Recognition of a rubrerythrin-domain protein by a nanobody

The target was a rubrerythrin diiron-binding domain-containing protein from Eubacteriales, and the sequence studied may represent just one domain of it. Its site was a helical surface where aliphatic side chains lay among charged and polar ones. All structures and binding outcomes described here were computed, and none came from an experiment.

The target sequence was: MPAKKRVQLIKAQQGELDAVIVYRRLAEAVDDKTSKKTFLRIAADEGKHASILKKYTNETLQARNFKAIVVTNLYKILGSRFTLKLLEKGELKAVEGYSQLVSDFPSIGDIIRDEAIHANLLKKM

The starting binder, a nanobody of 118 residues, was: QWQLVESGGGLVQAGGSLRLSCTASGFTADDYYGGWYRQTAGNEREWVAFITDDSRTFYADSVKGRFTISRDNAKNTVYLQMNSLKPEDTAVYYCAARSDDPNAPQHWGQGTPVTVSS

Predicted starting complex, target first:
Amino acid sequence: MPAKKRVQLIKAQQGELDAVIVYRRLAEAVDDKTSKKTFLRIAADEGKHASILKKYTNETLQARNFKAIVVTNLYKILGSRFTLKLLEKGELKAVEGYSQLVSDFPSIGDIIRDEAIHANLLKKM
Amino acid sequence: QWQLVESGGGLVQAGGSLRLSCTASGFTADDYYGGWYRQTAGNEREWVAFITDDSRTFYADSVKGRFTISRDNAKNTVYLQMNSLKPEDTAVYYCAARSDDPNAPQHWGQGTPVTVSS
């Protein structure tokens, strides 16, 4: 595996692990049962994506709290509408990045499908 | 159950075009996400394109600008227009569909072979 591709995959794996914490904290922050279930579903999918990427990288990474703290504060200050739009854009940006990798790493196709579904779920919230 | 039927595959010269169709039954057209995958012998299925229930589209970089996914909800059909075909596009093409239900499975068609000769 080329060193540049390995770095991209490790960054993606870290991003997926951090996203698990983001969505779990959002689920704790909302009262609506439907929204809570949606955030927990997305968190679980992000964990699966980290496992898919780990098969390529063979790296053991730890989830970090920084992004979750930022996103939770945005939710509290700017409200759910603005934060959900940013999360949707983030999911679409992930699809764009993964679309560059999927020919070399076919299992990423499942990640792309899930990220596109996540963007649509966040849009409909 | 959901049933997906692909058609439109065949033999074409490099630089040519083909249009694949995937007709679905057993669900409503507005509730499904469509996709196309392709597979060569001895390799994993490779994702090619995806379309949401509101017609937002996504492509693998290897096909951007050459392939277009679309849908006709009145016919419960998802299409893949393949232009500027290359020999490396030779594969069995599979249609996939699912709903946005968290527990929904992905359903697969039988596959339609595409051969691009040089």

Residues were numbered sequentially along each chain, not by an antibody scheme. Every substitution was made in the binder, and each design was built on and compared with the baseline, the best design up to that point.

The first design combined Arg56→Leu in CDR2 with Arg98→Glu in CDR3 and ranked far below the baseline for predicted binding. Arg56 had formed a salt bridge with target Glu88 and rested on target Leu92. Arg98 had lain against target Arg113 and Ile117, despite the nearby positive charges of target Arg41 and Arg113. The variant could not be placed reliably on the target, so its contacts were unknown, and neither substitution could be blamed alone.

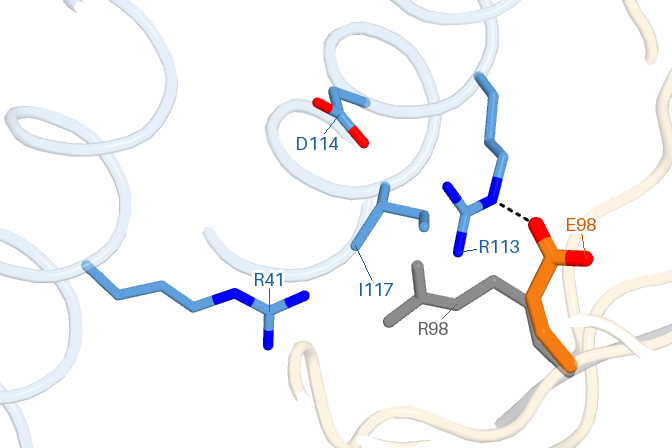
Arg98→Glu is shown with the old side chain in gray, the new one in orange, and target Arg41, Arg113, Asp114 and Ile117 in blue. The close-ups each come from a single predicted structure, whose polar contacts are dashed; the description keeps to bonds found in a majority of the models.

The predicted consequence of Tyr33→Leu in CDR1, together with Gln106→Trp in CDR3, was weakened binding. Leucine kept the tyrosine's contact with target Ile117 but lost its packing and hydrogen bond with target Asn120. Tryptophan settled against target Arg113 and Ile117, and binder Tyr37 gained hydrogen bonds, while those to target Ser99 and Ser103 disappeared. The losses apparently outweighed the gains.

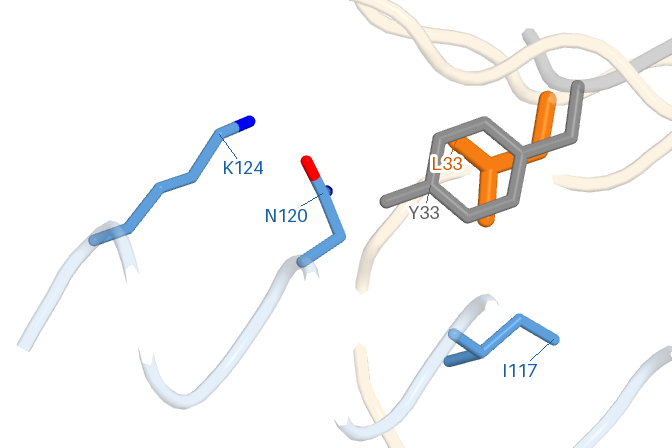
Tyr33→Leu is shown beside target Ile117, Asn120 and Lys124.

With Arg56→Leu and the CDR3 substitution Ser99→Thr in place, the binder was predicted to underperform the baseline. Leu56 could not pair with target Glu88 and only grazed target Leu92, and binder Asp54 lost its salt bridge to target Lys123. Binder position 99 made no lasting contact in either form, so the lost CDR2 ion pairs seemed the likelier cause.

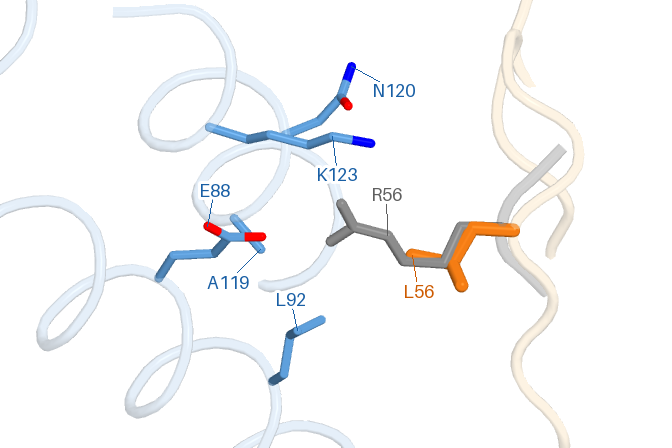
Arg56→Leu is shown with target Glu88, Leu92, Ala119, Asn120 and Lys123.

Compared with the baseline, the Phe58→Leu design ranked far lower for predicted binding. This CDR2 ring had covered a hydrophobic patch formed by target Leu92, Val95 and Ala116, and with leucine no dependable bound arrangement emerged. Hydrophobic character alone was probably insufficient, the patch being better served by a broad, flat ring.

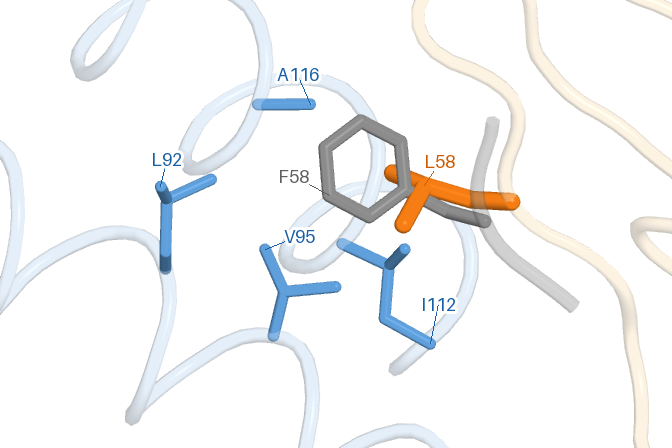
Phe58→Leu is shown among target Leu92, Val95, Ile112 and Ala116.

The computed effect of Asp53→Glu in CDR2 was to leave binding about the same. Both side chains formed a hydrogen bond with target Asn120 and a salt bridge with target Lys124. The site seemed to accept a carboxylate at either length, and the baseline kept its aspartate.

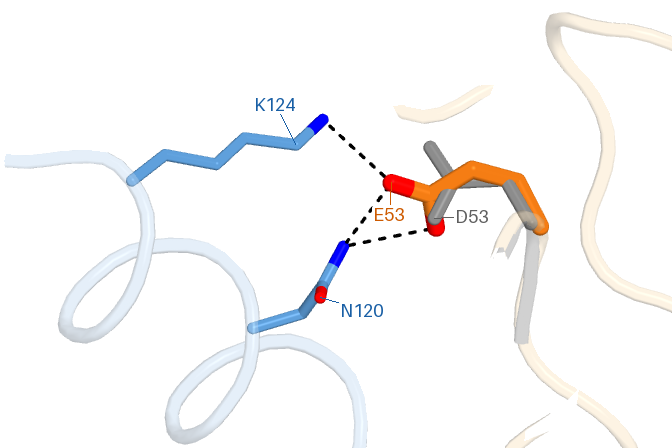
Asp53→Glu is shown with target Asn120 and Lys124.

Carrying Tyr59→Met in CDR2, the binder roughly matched the baseline in predicted binding. Tyr59 had hydrogen-bonded to target Ser99 through the backbone, whereas methionine merely brushed that residue. The aromatic side chain thus appeared to contribute little, but its replacement brought no advantage and was not carried forward.

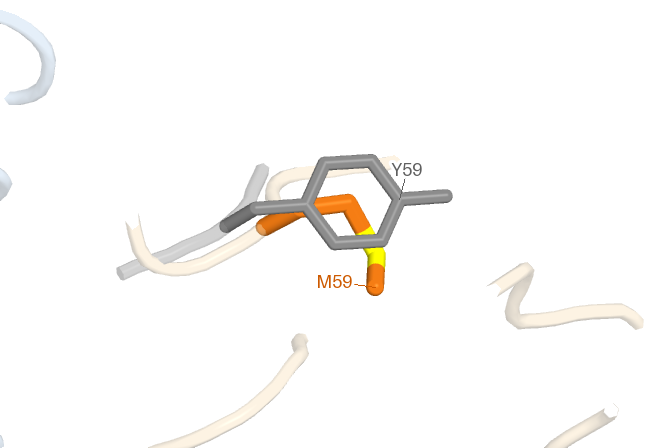
Tyr59→Met is shown with no target residue near enough to be drawn.

Set against the baseline, the Gln106→His design ranked lower for modelled binding. Glutamine had scarcely reached target Arg113, while histidine packed against it and formed a hydrogen bond. Binder Pro102 also gained a backbone hydrogen bond to target Arg41. These added contacts did not explain the decline.

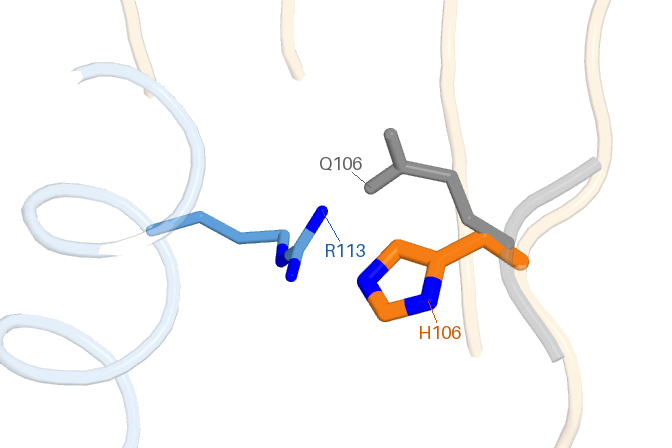
Gln106→His is shown next to target Arg113.

The predicted consequence of Ser99→Thr alone was strengthened binding, and this design became the baseline. Serine had made no persistent contact, whereas threonine lightly touched target Ile117, and binder Glu46 gained packing against target Ser103. The branched side chain may have steadied CDR3. The result also pointed to Arg56→Leu as the liability when the two substitutions had been paired.

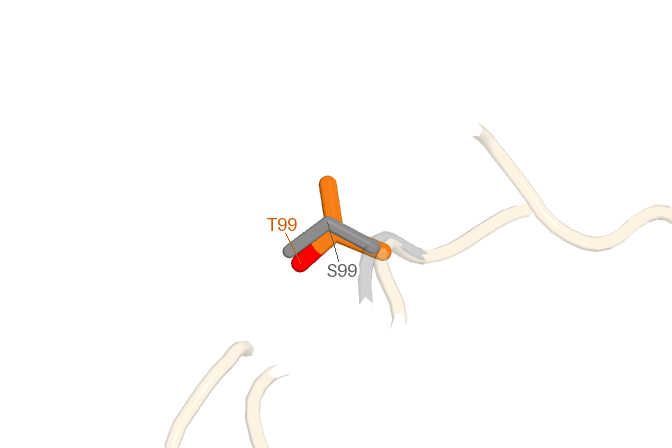
Ser99→Thr is shown without target residues, none being close enough to draw.

With Phe50→Gln and Phe58→Gln together in CDR2, the binder fell short of the baseline in predicted binding. Phe50 had rested on target Arg113 and Ala116, which Gln50 only skimmed. Gln58 retained target Val95 but let go of Leu92 and Ala116. Polar amides were presumably poor partners for this largely nonpolar surface, and a new hydrogen bond from binder Asn103 to target Arg41 did not compensate. The cost of each substitution could not be separated.

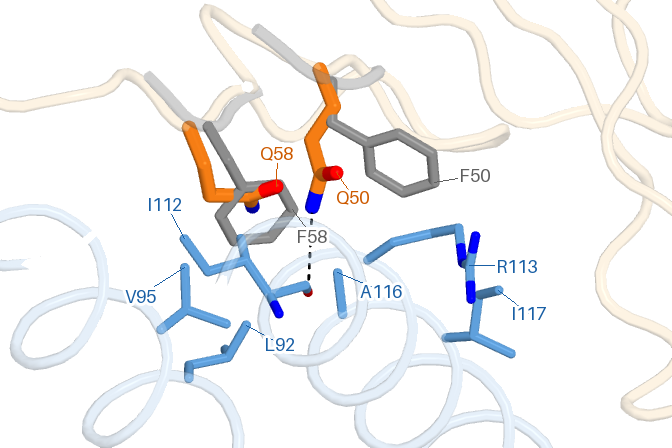
Phe58→Gln and Phe50→Gln are shown with target Leu92, Val95, Ile112, Arg113, Ala116 and Ile117.

The Asp101→Glu design, altered in CDR3, ranked above the baseline for predicted binding and replaced it. Aspartate had formed a salt bridge with target Arg41, which glutamate hardly touched. Instead, binder Asp100 gained a backbone hydrogen bond to that arginine, although binder Arg98 also came close to its like charge. The benefit may have come from a different seating of the loop.

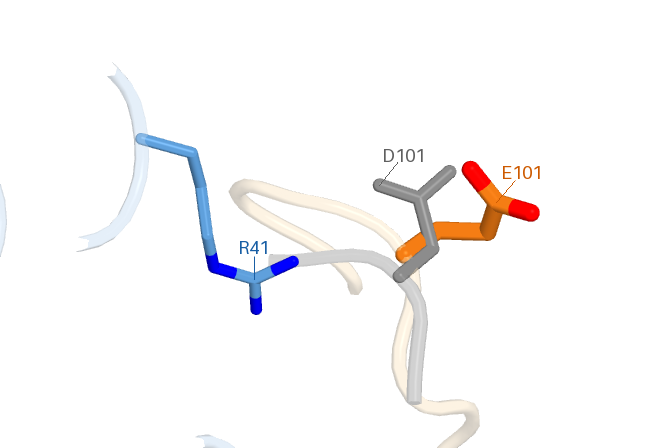
Asp101→Glu is shown beside target Arg41.

The computed result of Asp100→Met in CDR3 was greatly weakened binding. Methionine lay against target Asn120, and the backbone hydrogen bond to target Arg41 was gone. Aspartate may have supported the loop shape needed for that bond, and its negative charge probably suited a region rich in arginine and lysine.

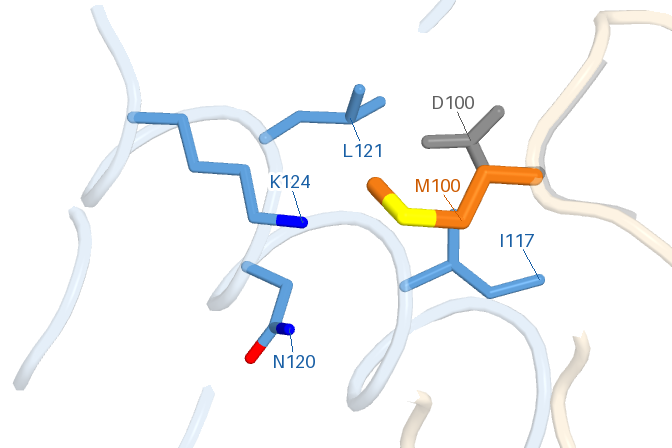
Asp100→Met is shown with target Ile117, Asn120, Leu121 and Lys124.

With Arg56→Leu as its only change, the binder was predicted to underperform the baseline by a wide margin. The salt bridge to target Glu88 gave way to a glancing contact with target Leu92, and binder Asp54 lost its bonds to target Asn120 and Lys123. Removing a positive charge from beside that lysine evidently did not repay the disruption of this polar network.

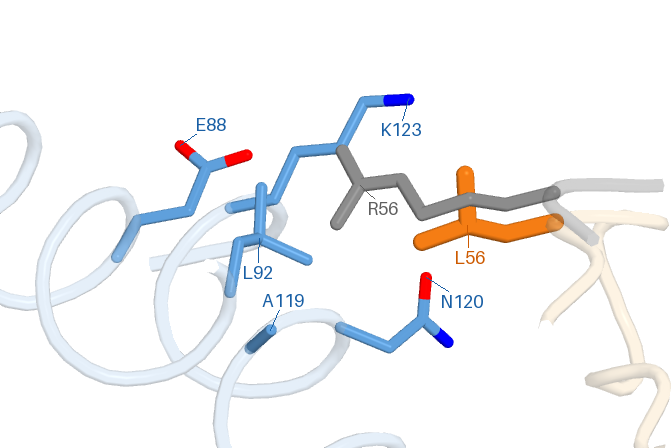
Arg56→Leu is shown near target Glu88, Leu92, Ala119, Asn120 and Lys123.

Relative to the baseline, the Gln106→Tyr design ranked far lower for computed binding. Tyrosine pressed against target Arg113, which glutamine had only grazed, while binder Arg98 lost its own packing there. Binder Glu46 lost packing against target Ser103 and binder Asp54 its hydrogen bond to target Asn120, though binder Asp100 gained a salt bridge to target Lys124. Every design with a ring at position 106 had fared worse, suggesting that bulk there disturbed the surrounding fit.

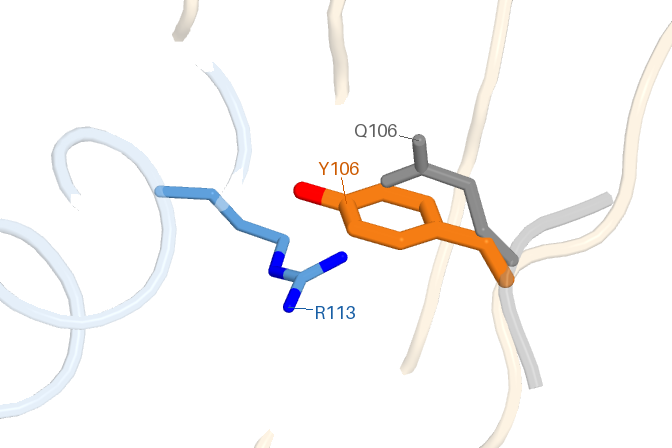
Gln106→Tyr is shown with target Arg113.

The predicted consequence of Ala29→Ile in CDR1 combined with Phe50→Ile was stronger binding, and both substitutions entered the baseline. Position 29 had no sustained contact with the target before or after. Ile50 stayed against target Arg113 but gave up the ring's contacts with target Ala116 and Ile117. The contacts therefore did not account for the gain, and neither substitution could be credited separately.

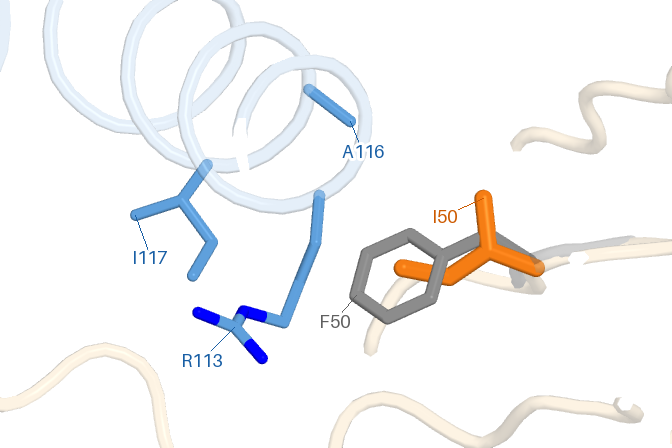
Phe50→Ile is shown beside target Arg113, Ala116 and Ile117.

With Asp100→Met introduced into this new background, the binder fell far behind the baseline in predicted binding. Methionine reached both Asn120 and Leu121 of the target, but the backbone hydrogen bond to target Arg41 was again lost. Extra packing seemed a poor exchange for that bond and the negative charge.

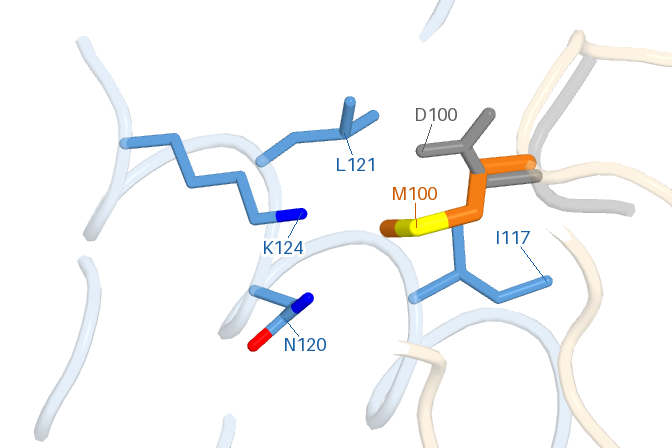
Asp100→Met is shown among target Ile117, Asn120, Leu121 and Lys124.

A design pairing Arg98→Glu with Ala104→Ser, both in CDR3, ranked far below the baseline for modelled binding. Glu98 turned an apparent repulsion into a salt bridge with target Arg113, and binder Tyr33 and Gln106 gained hydrogen bonds. However, position 98 no longer packed against target Ile117, and binder Asn103 lost a hydrogen bond to target Lys48. Position 104 made no stable contact in either form. The arginine's long side chain may have mattered more than its charge, although an effect of the serine could not be excluded.

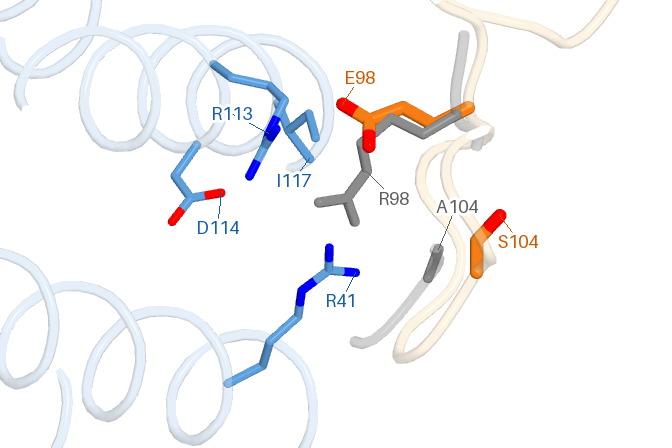
Arg98→Glu and Ala104→Ser are shown with target Arg41, Arg113, Asp114 and Ile117.

The expected effect of Pro102→Gly in CDR3 was weaker binding. The proline ring had rested against target Arg41, with which glycine kept only marginal contact. Glycine probably also made the loop more flexible, raising the cost of ordering it on the target.

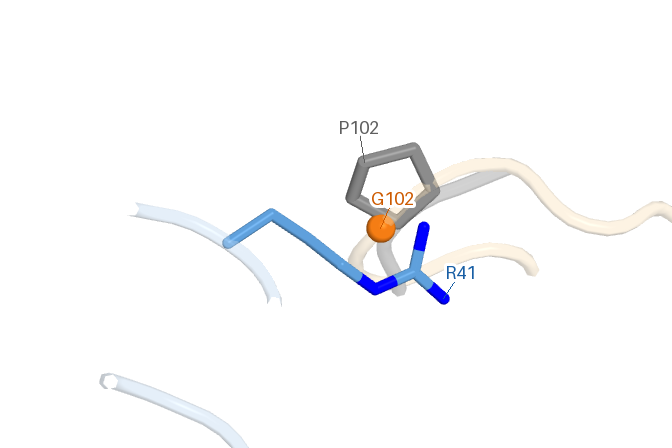
Pro102→Gly is shown next to target Arg41.

The best design overall carried Ala29→Ile, Phe50→Ile, Ser99→Thr and Asp101→Glu. It ranked far above the starting nanobody for predicted binding, and its interface was modelled with confidence.

Its sequence was: QWQLVESGGGLVQAGGSLRLSCTASGFTIDDYYGGWYRQTAGNEREWVAIITDDSRTFYADSVKGRFTISRDNAKNTVYLQMNSLKPEDTAVYYCAARTDEPNAPQHWGQGTPVTVSS

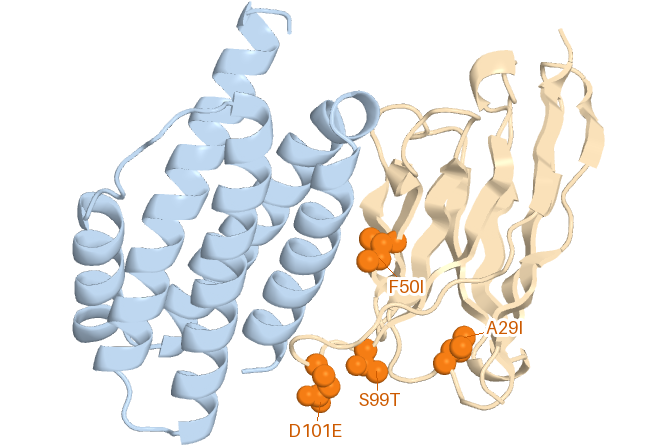
The whole final complex is shown with the target in pale blue, the binder in pale orange, and the side chains that differ from the start as orange spheres.

Taken together, the predictions favored a binder whose CDR2 offered hydrophobic cover bordered by ion pairs. They preferred an aromatic Phe58 over target Leu92, Val95 and Ala116, and a positively charged Arg56 opposite target Glu88. Acidic residues at binder positions 53 and 54 met target Lys124 and Lys123, with either aspartate or glutamate serving at 53. Position 50 accommodated isoleucine, at least alongside Ile29. Binder Tyr33 on target Ile117 and the framework residues Glu44, Glu46, Trp47, Asp61 and Ser62 extended the interface, though none was varied on its own.

In CDR3, the predictions favored threonine at 99, glutamate at 101, and Asp100 and Pro102 addressing target Arg41. They also supported keeping Arg98 against target Arg113 and Ile117, on the evidence of paired substitutions only. They disfavored leucine at 56 or 58, glutamines at both 50 and 58, methionine at 100, glycine at 102 and rings at 106. Added contacts and tidier charge pairing did not reliably improve predicted binding, particularly when existing interactions were lost in exchange.